The target is a dinitrogenase iron-molybdenum cofactor biosynthesis domain-containing protein from Methanococcus maripaludis: MKIAVPVFENKICEHFGKTALFLIFELDENYQVVNILRVQNTPCDGNGGGSPAEKLLLENPDVIIYNTMGEKRIETLKDRVKLYHTKTQDIKSALKECIDDTLKTNNK

The starting design is a minibinder of 88 residues: SAVEEFLERIKGMSYEEKRREVIEFVNDLHMEAVIQAVLAVDKATKAAGGKGGKEAQERARRIIQELYKKYSRLKKRLLKQVDEEANQ

Folding the sequences together gives this model.
Amino acid sequence: MKIAVPVFENKICEHFGKTALFLIFELDENYQVVNILRVQNTPCDGNGGGSPAEKLLLENPDVIIYNTMGEKRIETLKDRVKLYHTKTQDIKSALKECIDDTLKTNNK
Amino acid sequence: SAVEEFLERIKGMSYEEKRREVIEFVNDLHMEAVIQAVLAVDKATKAAGGKGGKEAQERARRIIQELYKKYSRLKKRLLKQVDEEANQ
């Protein structure tokens, strides 16, 4: 399971597209971290290459965690990857919320 | 220590609850340690001007492997302790 997180100053970046760094946490079947992928992003600079969302999709994440995200970007992503909205900026808390949400969905 | 306080908190629980609590406690410590280590690697990479993304990825991977070993050993030790108490 791969969970992507926008990171700023040791927290979840409030605005999805403004972060310079995404971390992709790779979890095993027991939800232990077995790897991290770092995806660097060039913040909006006009005609920069590919959007942050497209860079993340190349890594095939199962879930993208976000605090806030523009409606246009949500519309682009919602049918391509699971989006998990979190109210916390604490990375551990957000990952645990996302894992718990995944467990509820799978344990019907 | 945090481990000793944890063991005191679960002392009155059933055997099955103690095993579940140990697993959750160790997994939580492991997740925190991974997050802090990865953020430290990122901070060091930024201080070096963003160079060495491949080196930063390799450092992160090595640290994650060592943390996985560390917390797997801790989990085994605590589960063994719970199992031994149940066999008295």

Helices 2 and 3 of the binder lie across target strands carrying Leu21, Leu23, Phe25, Ile36 and Arg38. Helix 2 also meets a target helix bearing Ile91, Lys92, Leu95 and Lys96. All structures and binding effects described here are computed, not measured. Each mutant is compared with the reference, the best design so far.

The first mutation is alanine 60 to leucine, in binder helix 3, where the alanine has no lasting contact with the target. The mutant is predicted to bind far better and becomes the reference. Leu60 rests against target Ile36 and Arg38, probably filling space that a methyl group cannot reach. Elsewhere, binder Asn27 gains a hydrogen bond to target Gln32.

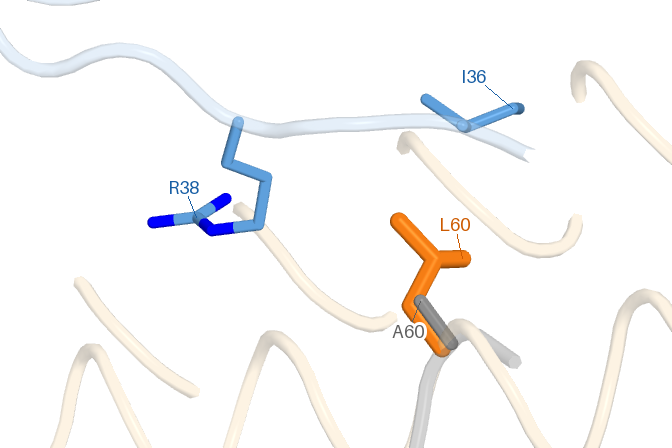
Alanine 60 (gray) to leucine (orange), with target Ile36 and Arg38 in blue. Throughout, dashed lines are the polar contacts of just the one model drawn; a bond that most other predictions lack is treated as absent in the text.

One turn along, isoleucine 64 to valine shortens a side chain that lies over target Val33, Val34, Asn35 and Ile36. The modelled interaction is about as strong as before, and Ile64 stays. Valine reaches the same residues, which suggests that the extra carbon contributes little.

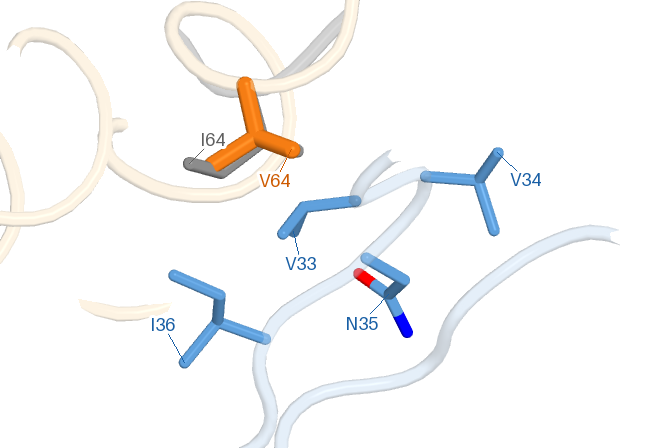
Isoleucine 64 to valine, beside target Val33, Val34, Asn35 and Ile36.

In helix 2, asparagine 27 to isoleucine replaces the amide that hydrogen bonds to target Gln32. This mutant is far inferior by the score and is dropped. It cannot be placed reliably on the target, so its contacts offer no explanation. A branched, nonpolar side chain may be ill suited to this polar spot.

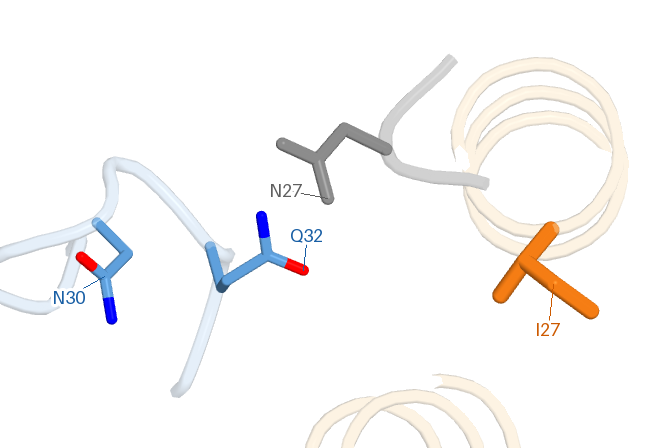
Asparagine 27 to isoleucine, laid onto the reference pose near target Asn30 and Gln32.

Threonine 45 to tyrosine alters a helix 2 residue that only grazes target Arg38. The modelled interaction gets stronger, and Tyr45 joins Leu60 in the reference. The tyrosine lies against target Arg38 and Gln40, so its long, flat side chain probably covers surface that threonine leaves open.

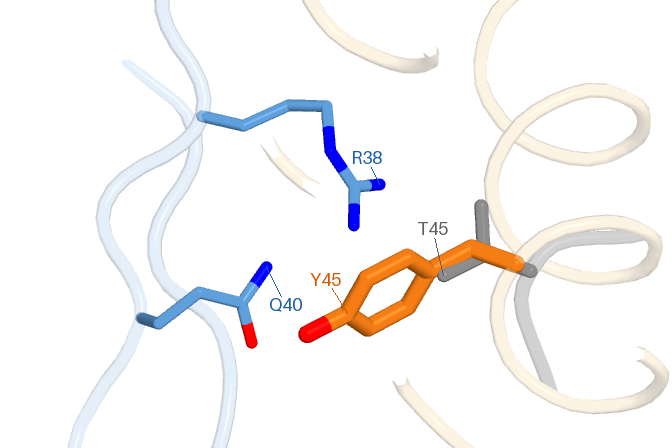
Threonine 45 to tyrosine, with target Arg38 and Gln40.

In this reference, binder Asn27 makes only marginal contact with target Gln32. Changing asparagine 27 to serine is predicted to be harmless but no help, so Asn27 remains. Serine hydrogen bonds to Gln32, and a small polar group appears to be an adequate substitute.

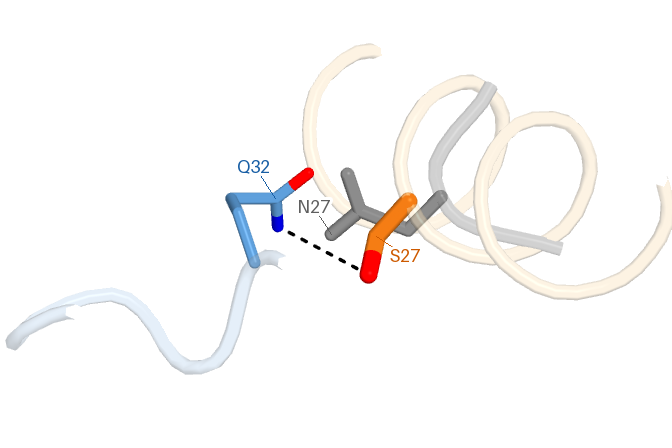
Asparagine 27 to serine, next to target Gln32.

Leucine 60 to tryptophan enlarges the side chain resting on target Ile36 and Arg38. The mutant is predicted to bind far worse, and Leu60 is kept. Tryptophan retains those partners and adds target Leu23 and Leu37. However, binder Gln57 loses its hydrogen bonds to the backbone of target Ile36 and Arg38, along with its contact with Leu37. The bulky ring probably displaces the glutamine, at a cost that the added packing does not repay.

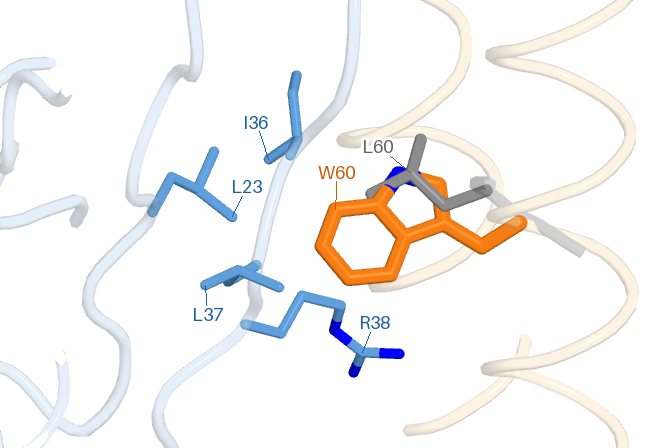
Leucine 60 to tryptophan, among target Leu23, Ile36, Leu37 and Arg38.

Back in helix 2, valine 38 to alanine trims a residue facing target Leu23 and Ile36. The mutant is superior by the score and becomes the reference. Alanine still touches both residues. Binder Val34 now reaches target Ile36, and binder Ile35 takes over from Met31 in contacting target Leu95. The smaller side chain may let the helix settle more comfortably against the strands.

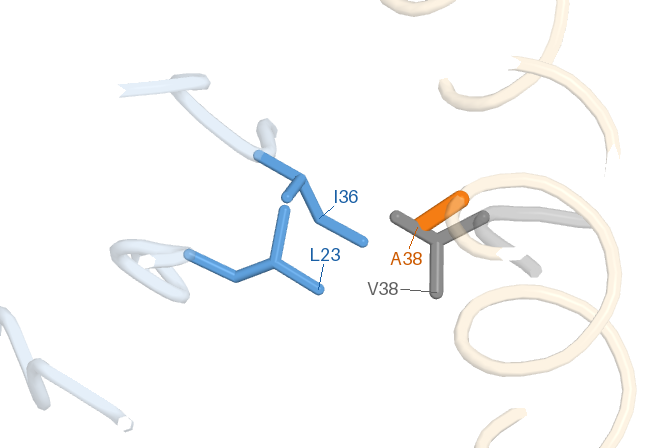
Valine 38 to alanine, facing target Leu23 and Ile36.

Glutamate 32 to tryptophan replaces a helix 2 residue that forms a salt bridge with target Lys92. Predicted binding hardly changes, and the reference keeps Glu32. The tryptophan only brushes the lysine. Binder Asp28 also pairs with Lys92, which may make the glutamate's charge dispensable.

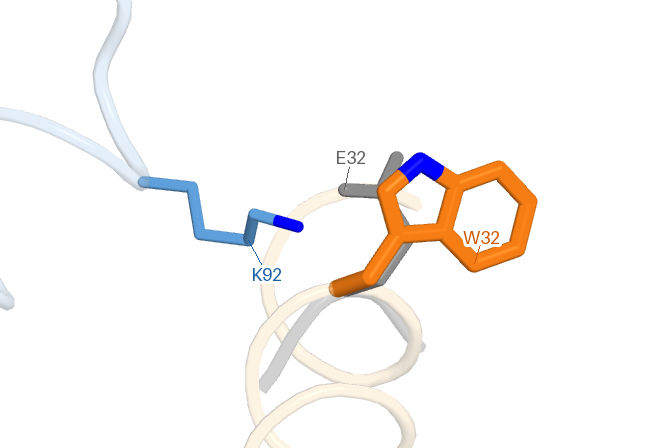
Glutamate 32 to tryptophan, near target Lys92.

Valine 41 to glutamate puts a negative charge at a helix 2 position on the fringe of target Arg38. The mutant is about level by the score and is not adopted. Glutamate scarcely reaches the arginine either, so having an opposite charge nearby does not ensure a salt bridge.

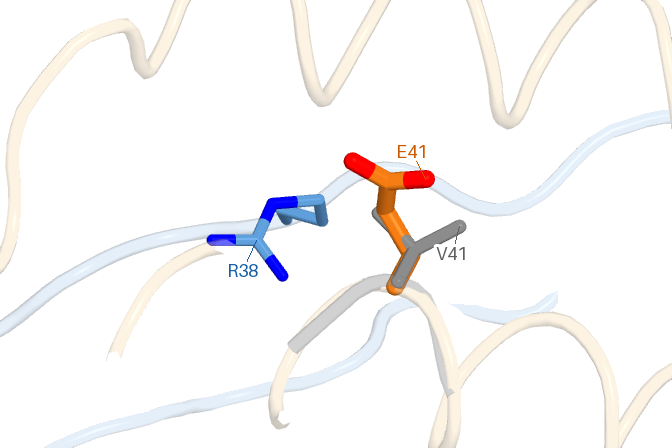
Valine 41 to glutamate, near target Arg38.

In helix 3, glutamine 57 to tryptophan exchanges the residue that touches target Leu37 and hydrogen bonds to the backbone of Ile36 and Arg38. The modelled interaction gets weaker, so Gln57 stays. Tryptophan leans on target Leu23 and Arg38 without making those bonds. Binder Ala38 also loses its contacts, and binder Asp42 its salt bridge to Arg38. As at position 60, bulk seems a poor trade for well-placed polar interactions.

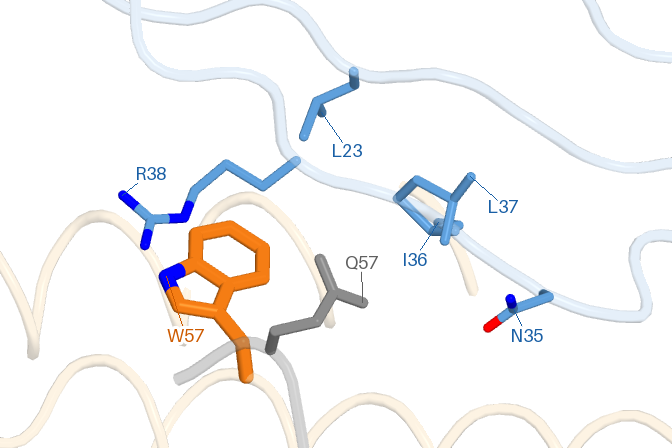
Glutamine 57 to tryptophan, with target Leu23 and Asn35 through Arg38.

Leucine 39 to methionine gives a more flexible side chain to a helix 2 position touching Asn10, in a target loop. The mutation is predicted to be neutral and is set aside. Methionine keeps Asn10 and adds target Val7, while binder Ala38 loses touch with target Ile36. These small shifts may cancel out.

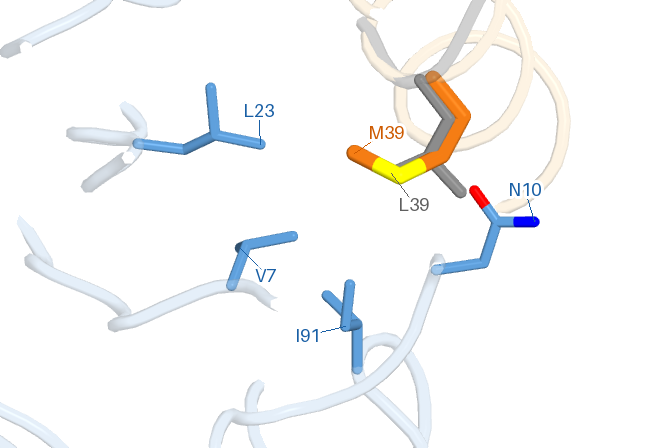
Leucine 39 to methionine, among target Val7, Asn10, Leu23 and Ile91.

Aspartate 42 to isoleucine changes a helix 2 residue that contacts target Leu21 and forms a salt bridge with Arg38. This is predicted to be harmful, and Asp42 is retained. Isoleucine meets target Leu21 and Leu23 but cannot pair with the arginine. Binder Ala38 loses its contacts too, and Tyr45 no longer reaches target Gln40. The salt bridge probably helps seat this stretch of helix.

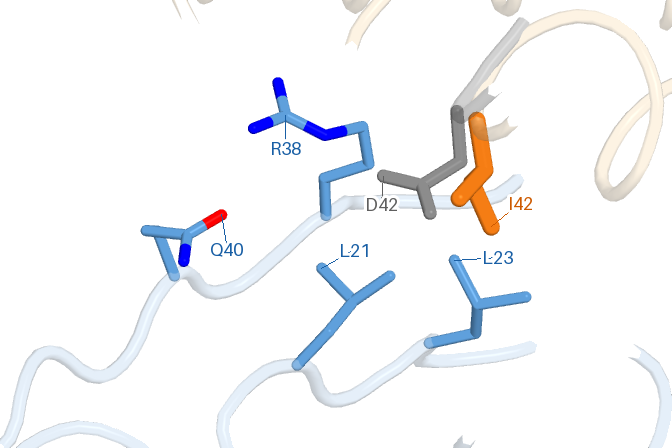
Aspartate 42 to isoleucine, with target Leu21, Leu23, Arg38 and Gln40.

Isoleucine 35 to valine shortens a helix 2 side chain nestled among target Phe25, Ile91, Lys92 and Leu95. The mutant is predicted to bind about as well, leaving the reference unchanged. Valine keeps only Phe25 and Ile91, but binder Met31 now rests on Leu95 and Glu32 on Lys92. The neighbours appear to compensate.

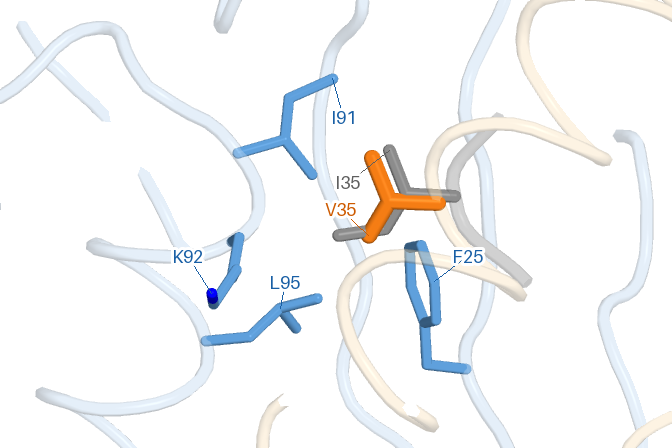
Isoleucine 35 to valine, among target Phe25, Ile91, Lys92 and Leu95.

Leucine 39 to glycine removes altogether the side chain that touches target Asn10. By the score there is little difference, and Leu39 stays. Glycine hardly meets Asn10, though the backbone of binder Ile35 gains a hydrogen bond to it, and Ala38 loses its contacts. Together with the methionine mutant, this suggests that position 39 depends little on its side chain.

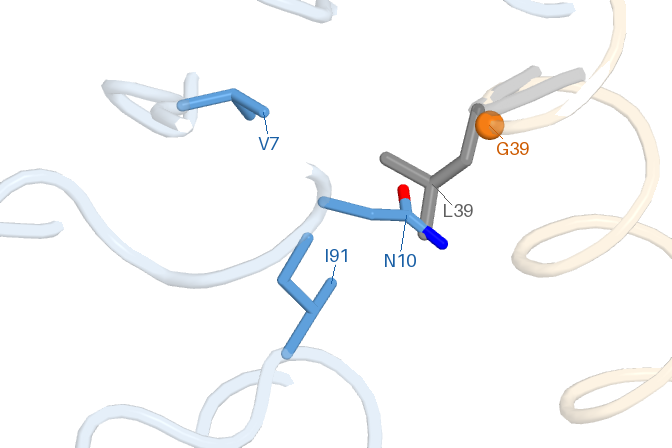
Leucine 39 to glycine, with target Val7, Asn10 and Ile91.

Asparagine 27 to aspartate swaps the amide that currently hydrogen bonds to target Gln32 for a carboxylate. The modelled interaction holds steady, and Asn27 is kept. Aspartate also bonds to Gln32. Asparagine, serine and aspartate are all small and polar, which may be what separates them from isoleucine here.

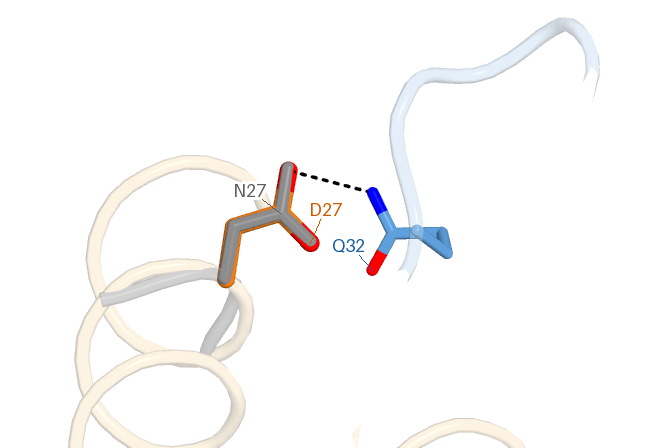
Asparagine 27 to aspartate, next to target Gln32.

Lysine 75 to glutamate reverses a charge in helix 3, where the lysine only skims target Gln32. The mutation is predicted to be harmless, with no gain, and is not carried forward. Glutamate makes equally little contact, so the position is probably too peripheral for its charge to matter.

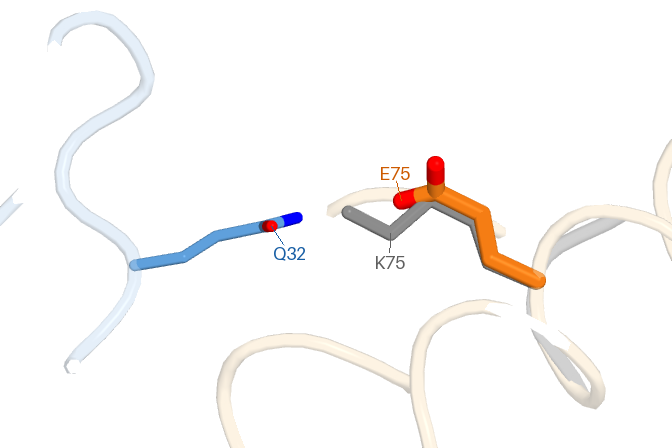
Lysine 75 to glutamate, near target Gln32.

The best design combines alanine 60 to leucine, threonine 45 to tyrosine and valine 38 to alanine, and is predicted to bind far better than the start. Its sequence is: SAVEEFLERIKGMSYEEKRREVIEFVNDLHMEAVIQAALAVDKAYKAAGGKGGKEAQERLRRIIQELYKKYSRLKKRLLKQVDEEANQ

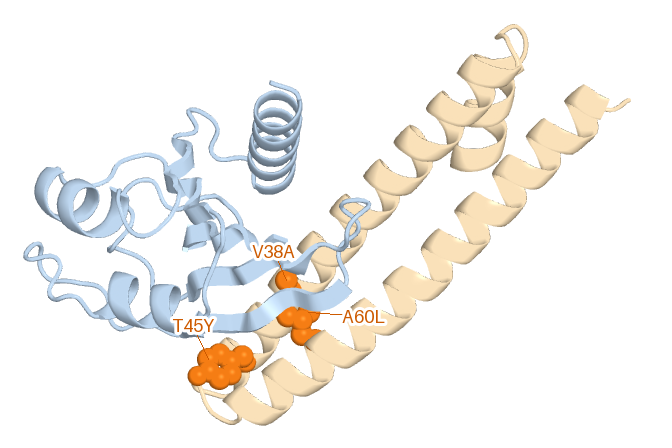
The final complex, with the target in pale blue, the binder in pale orange and the side chains that differ from the start as orange spheres.

The predictions favor a binder that fits closely around the target strand carrying Ile36 and Arg38. That means a medium-sized hydrophobic residue such as leucine at binder position 60, a small one such as alanine at 38, and a tyrosine at 45 to reach target Arg38 and Gln40. They also favor keeping binder Gln57 for its hydrogen bonds to the strand's backbone, Asp42 for its salt bridge to Arg38, and a small polar residue at 27, opposite target Gln32.

Binder positions 35 and 64 supply further hydrophobic contact and accept either isoleucine or valine, while 32, 39, 41 and 75 tolerate the substitutions tried. The predictions argue against tryptophan at 57 or 60, and against isoleucine in place of the polar residues at 27 and 42. On this target, a larger side chain appears to help where it fills open space and leaves the surrounding hydrogen bonds and salt bridges intact.